# Computed mutations of a helical minibinder against an ArpU-family phage regulator

The target was a phage transcriptional regulator of the ArpU family, from Negativicutes; the sequence used may be one domain of it.

Target sequence: MNCIREAENYLRYYRELHQSINHASRMIVRLRMQTAPGVVSAVNIDVTGIRSSKTVNTLNQMYQLQKWQEMKDRTLEEIEKIEEALAGISQAQGCERYRDVLFMWYVERLDKDEIAEKLGYSTRQSVYDMKNKAIRKFAVALFGVIALEAI

The binder was a 92-residue helical minibinder.

Starting binder sequence: SKREIRRRIRAMQSRLIQNPQENTRENFQELKDLMDELRAATAPTSSPENQALLDYYADKLEEAAAAYFENPEDEELLVQFKQGLVYYLSAL

Every structure and every binding outcome reported here was computed; none was measured in an experiment.

The target site combined two helical surfaces with the loop between them. One surface carried acidic residues, among them D73, E77 and E80. The other offered nonpolar side chains, including L59, M62 and L65, close to R32 and the loop from T35 to S41. In the starting model, binder helix 1 placed R3, R7 and R10 along the target's acids. Binder helix 4 placed V79, Q83, V86 and Y87 over the nonpolar surface and loop, while Y57 on helix 3 touched target R32 and P37. Each candidate below was compared with the best design so far.

## R3P and V79I

The first candidate carried R3P on helix 1 and V79I on helix 4. It was expected to be a weaker binder, and the starting design was kept. R3 had formed salt bridges with target E80 and E84, and V79 had rested against L59. The new contacts could not be modelled reliably. Proline carries no positive charge, so losing those salt bridges may have contributed.

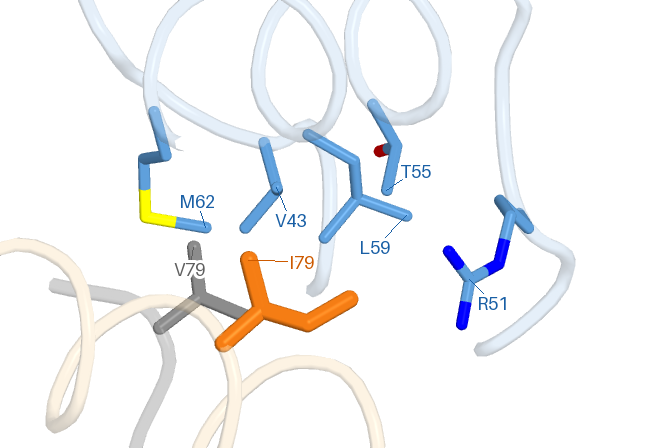
Close-up of V79I near target V43, R51, T55, L59 and M62, with the old side chain gray, the new one orange and the target's residues blue. Here and below, any dashes link polar atoms that lie close in one sampled model; a bond that most other predictions lack is treated as absent in the text.

## Y87A and A91S

This candidate combined Y87A and A91S, both on helix 4. The result was a large predicted loss of binding, so the starting design stayed in place. Y87 had lain against target R32, T35, P37 and L65 and had hydrogen-bonded to T35, including its backbone; A91 had only grazed R32. The mutant's interface was not predicted with confidence. Alanine is small and has no hydroxyl, which probably cost much of what Y87 supplied, though the pair was tested together.

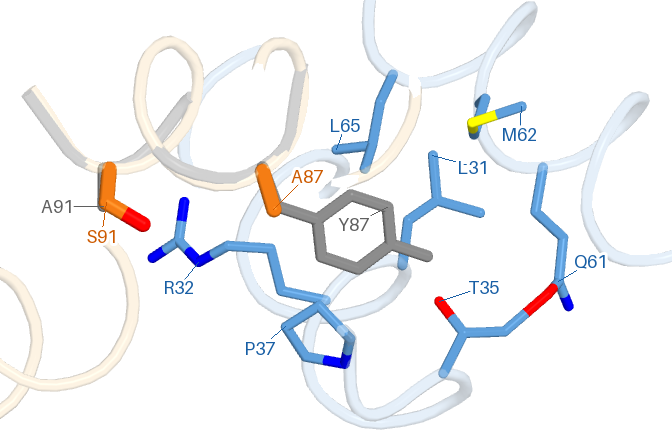
Close-up of Y87A and A91S, laid onto the earlier design's pose, near target L31, R32, T35, P37, Q61, M62 and L65.

## R6P, E76D and A91S

Three mutations were made together: R6P on helix 1, and E76D and A91S on helix 4. Predicted binding was weaker, and the candidate was set aside. The earlier contacts offered little explanation: R6 had no steady target contact, E76 touched A42, and A91 only brushed R32. The model gave no dependable placement for the replacements.

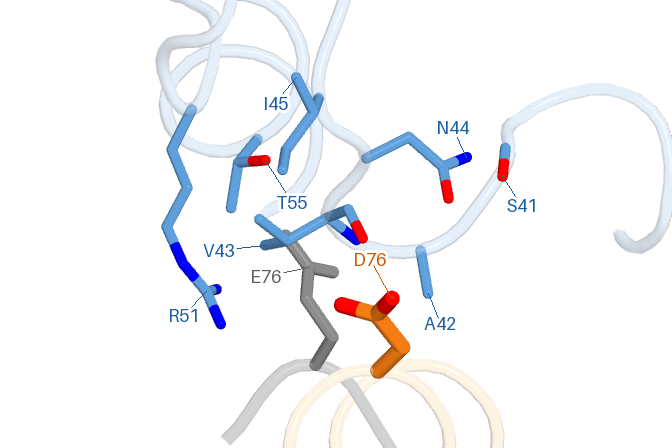
Close-up of E76D near target S41, A42, V43, N44, I45, R51 and T55.

## L77F and Y87F

Next came L77F and Y87F, again on helix 4. The candidate was computed to be much less favorable, leaving the starting design as the best so far. L77 had made no steady contact with the target, whereas Y87 had both touched and hydrogen-bonded to it. Phenylalanine keeps the aromatic ring but lacks the hydroxyl, so lost hydrogen bonding to T35 is a plausible part of the penalty. The new arrangement was too uncertain to confirm this.

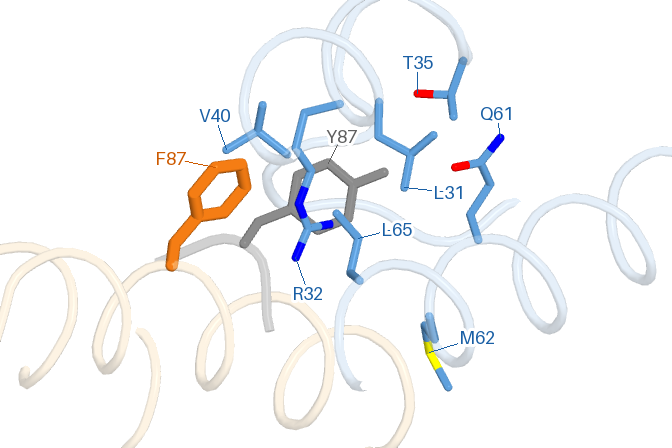
Close-up of Y87F near target L31, R32, T35, V40, Q61, M62 and L65.

## R10A, V79I and Q80Y

This candidate joined R10A on helix 1 to V79I and Q80Y on helix 4. It was expected to be a weaker binder and was not carried forward. R10 had formed salt bridges with target D73 and E77, V79 had rested against L59, and Q80 had lightly touched V40, S41 and A42. Alanine cannot replace arginine's charge, a likely contributor, but no reliable interface was predicted to separate the three effects.

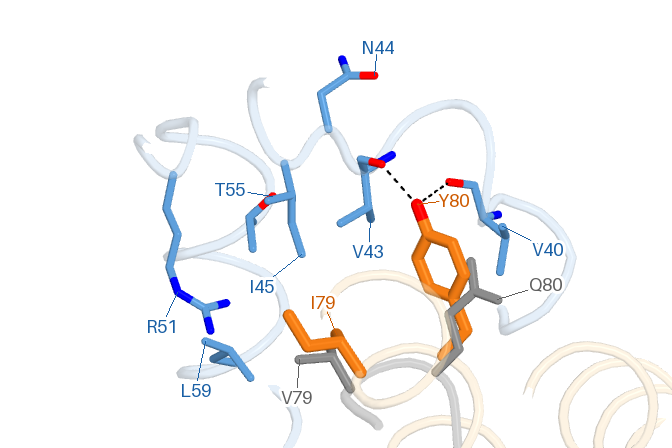
Close-up of V79I and Q80Y near target V40, V43, N44, I45, R51, T55 and L59.

## L53E and V79L

Here L53E on helix 3 was paired with V79L on helix 4. Predicted binding was stronger, and this became the best design so far. L53 had merely skimmed target R32; E53 formed a salt bridge with it. L79 kept the contact with L59 and added T58 and M62, although Y87 lost its hydrogen bond to the backbone of T35. The opposite charges at R32 and the larger nonpolar side chain at position 79 may both have helped; the pair was not separated.

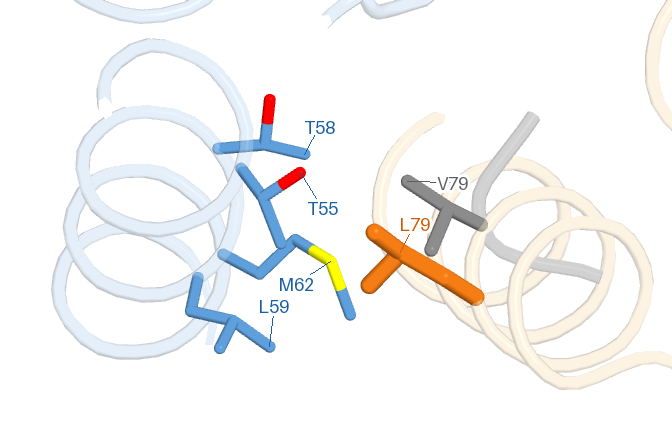
Close-up of V79L near target T55, T58, L59 and M62.

## K60R, L79V and F81L

K60R on helix 3 was combined with L79V and F81L on helix 4. A large predicted loss followed, and the previous design was retained. Neither K60 nor F81 had a steady target contact, while L79 had covered T58, L59 and M62. Valine is smaller than leucine, so reduced nonpolar contact may have played a part. The new contacts were not confidently resolved, and the companion mutations could also have mattered.

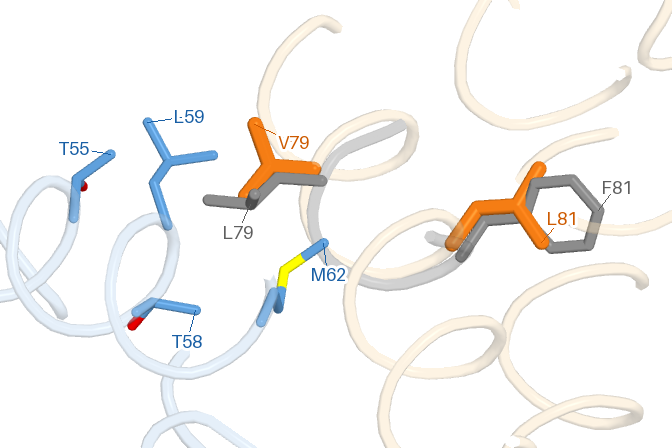
Close-up of L79V and F81L, laid onto the earlier design's pose, near target T55, T58, L59 and M62.

## Y56F and A91S

Y56F on helix 3 was tested with A91S on helix 4. The candidate was expected to be a much weaker binder, so the best design so far did not change. Its contacts do not explain the size of that loss. Position 56 grazed target P37 before and after, as position 91 did R32. Elsewhere, R3 exchanged its salt bridge with E84 for one with E80, and Y87 regained a hydrogen bond to the backbone of T35 while also touching A36.

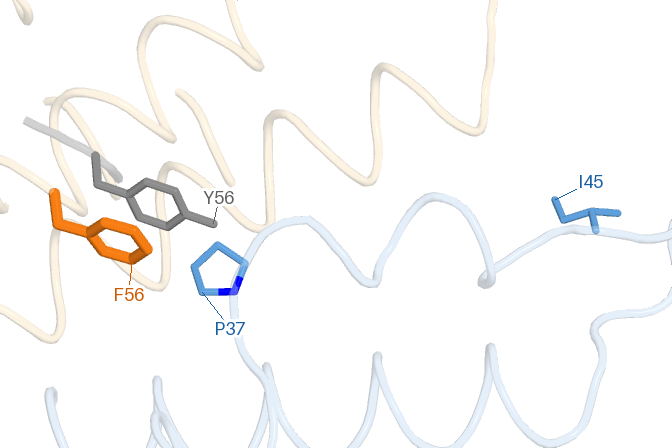
Close-up of Y56F near target P37 and I45.

## R10A and Q83H

R10A on helix 1 returned, this time with Q83H on helix 4. This pair was computed to be unfavorable and was dropped. R10 had touched D73 and formed salt bridges with D73 and E77; A10 had no steady target contact. H83 still rested against M62, as Q83 had, while R6 lost its salt bridge with E80. Loss of positive charge opposite the target's acids probably contributed.

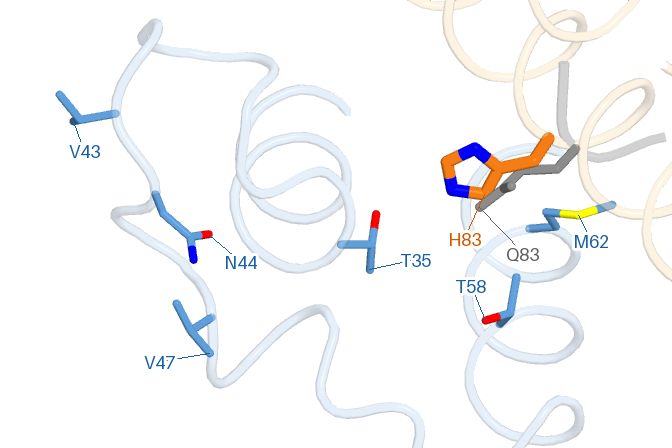
Close-up of Q83H near target T35, V43, N44, V47, T58 and M62.

## L79Q and A91E

Both mutations, L79Q and A91E, lay on helix 4. Predicted binding was much weaker, and the candidate was not kept. L79 had lain against target T58, L59 and M62, while A91 only just reached R32. Glutamine is polar and probably suits the neighborhood of L59 and M62 less well than leucine. The replacement contacts remained unclear, as did the share due to A91E.

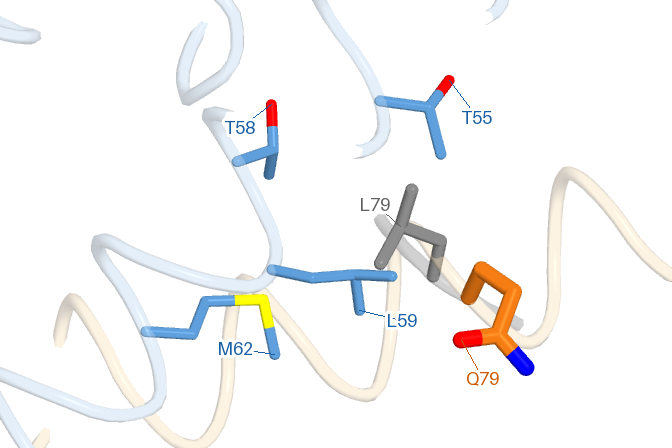
Close-up of L79Q, laid onto the earlier design's pose, near target T55, T58, L59 and M62.

## R3E, R6Q and E76M

This candidate changed helix 1 with R3E and R6Q, and helix 4 with E76M. The outcome was a predicted loss, leaving the best design so far unchanged. R3 had touched E77 and formed a salt bridge with E84, and R6 had formed one with E80. Neither replacement held a steady contact. M76 gained contact with target R51, where E76 had none. Removing positive charge beside acids, and adding a negative one at position 3, probably outweighed that gain.

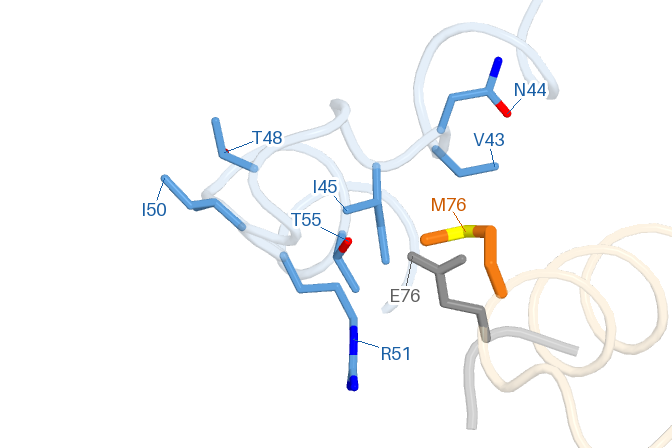
Close-up of E76M near target V43, N44, I45, T48, I50, R51 and T55.

## R6K and Y56F

R6K on helix 1 was tried with Y56F on helix 3. The candidate was expected to be a weaker binder and went no further. R6 lost its salt bridge with target E80, and K6 found no steady contact, despite keeping the positive charge. F56 grazed P37 just as Y56 had. R3 shifted its contact from E77 to E80 and gained a salt bridge there, so the contacts alone do not settle why the prediction worsened.

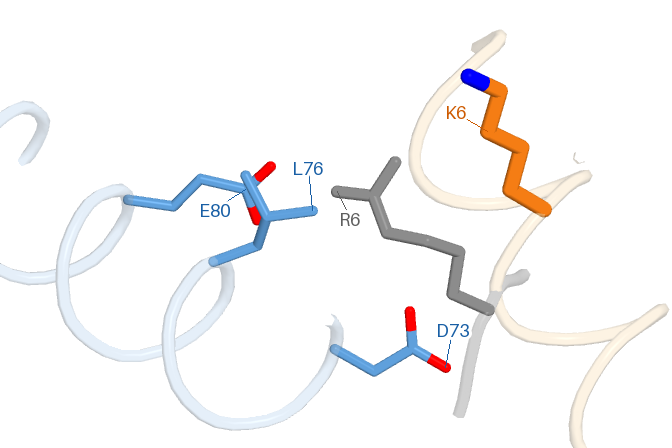
Close-up of R6K near target D73, L76 and E80.

## R3Q and E53Y

R3Q on helix 1 accompanied E53Y on helix 3. Predicted binding was weaker, and the earlier design was retained. Q3 touched E80 but lost the salt bridge R3 had made with E84. Y53 only skimmed R32 and M33, replacing the salt bridge between E53 and R32. The binder's pose also shifted, and R6 lost its salt bridge with E80. Both mutations removed a charge that had faced its opposite, a likely but unseparated cause.

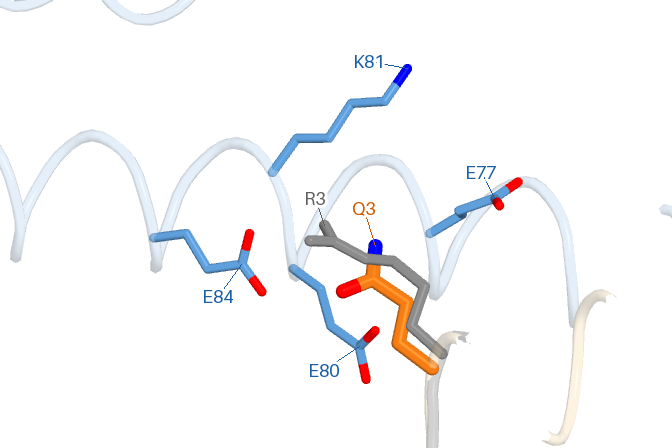
Close-up of R3Q near target E77, E80, K81 and E84.

## R3H and L89F

The next pair was R3H on helix 1 and L89F on helix 4. It was computed to be favorable and became the best design so far. H3 gave up the salt bridge with E84 but touched L76 and E77 and hydrogen-bonded to E80. F89 rested against Q69, which L89 had only grazed. R6 exchanged its salt bridge with E80 for contact and a salt bridge with D73, and R10 also reached E70. The broader contacts may account for the gain, without showing which mutation mattered more.

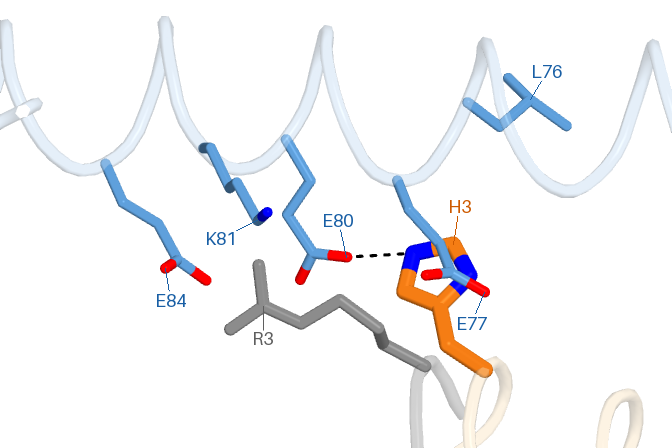
Close-up of R3H near target L76, E77, E80, K81 and E84.

## R6K, E76R and K82L

The last candidate combined R6K on helix 1 with E76R and K82L on helix 4. Predicted binding was stronger, and it replaced the best design so far. K6 preserved the contact and salt bridge with D73. R76 rested against V40, where E76 had only grazed the loop, and L82 kept the contact with M62. New hydrogen bonds linked Y57 to R32, Q80 to the backbone of G38, and Y87 to Q61. In exchange, Y87 lost its hydrogen bond to T35, R10 its contact against D73, and V86 its contact with Q66. Nonpolar leucine plausibly suited M62, but the three mutations were not separated.

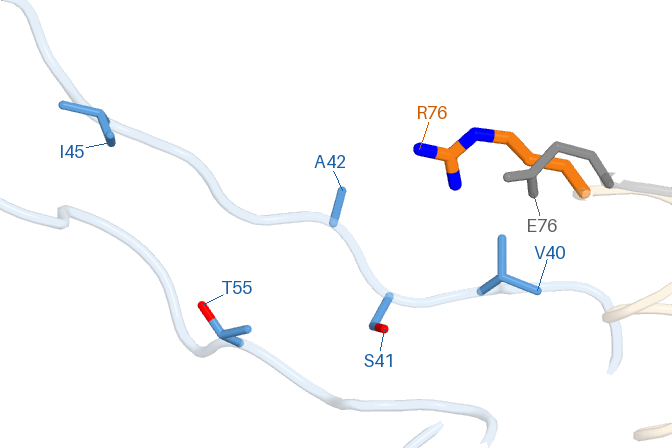
Close-up of E76R near target V40, S41, A42, I45 and T55.

## Final design

The last candidate was the overall best and was expected to be a much stronger binder than the starting design. Its interface was predicted with confidence.

Final binder sequence: SKHEIKRRIRAMQSRLIQNPQENTRENFQELKDLMDELRAATAPTSSPENQAELDYYADKLEEAAAAYFENPEDERLLLQFLQGLVYYFSAL

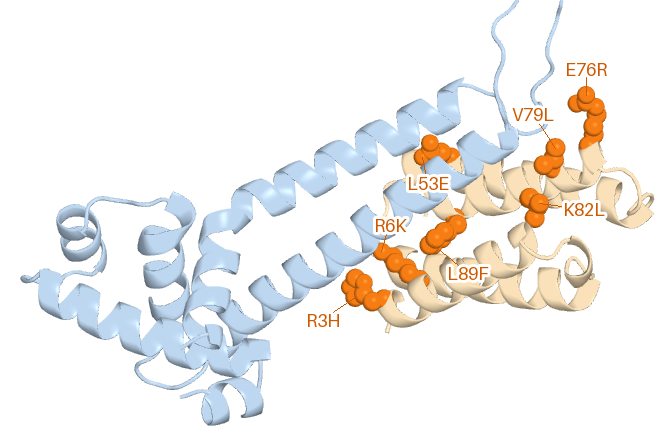
The whole final complex, with the target pale blue, the binder pale orange and side chains that differ from the start shown as orange spheres.

## What this target wants from a binder

The predictions favor a basic helix 1 facing the target's acids. In the final model, K2, K6, R7 and R10 formed salt bridges there. R10A accompanied a loss in both candidates that carried it. Position 3 was less strict about charge: histidine appeared in a gain, whereas proline, glutamate and glutamine appeared in losses. Lysine at position 6 had mixed outcomes, so its value seemed to depend on its surroundings.

On helix 4, the predictions favor tyrosine at position 87, which can combine aromatic contact with hydrogen bonding; alanine and phenylalanine both accompanied large losses. Leucine at position 79 suited the nonpolar patch around L59 and M62, while isoleucine, a return to valine, and glutamine all appeared in losing combinations. Leucine at 82 and phenylalanine at 89 are reasonable choices, though neither was tested alone.

Near R32, an acidic side chain at position 53 was favored, and tyrosine there came with a loss. By the loop, arginine at 76 and the original glutamine at 80 fit the final model. Y56 and A91 are best left alone: their replacements came only with losses, which the contacts did not fully explain. Since every candidate combined mutations, these preferences remain provisional.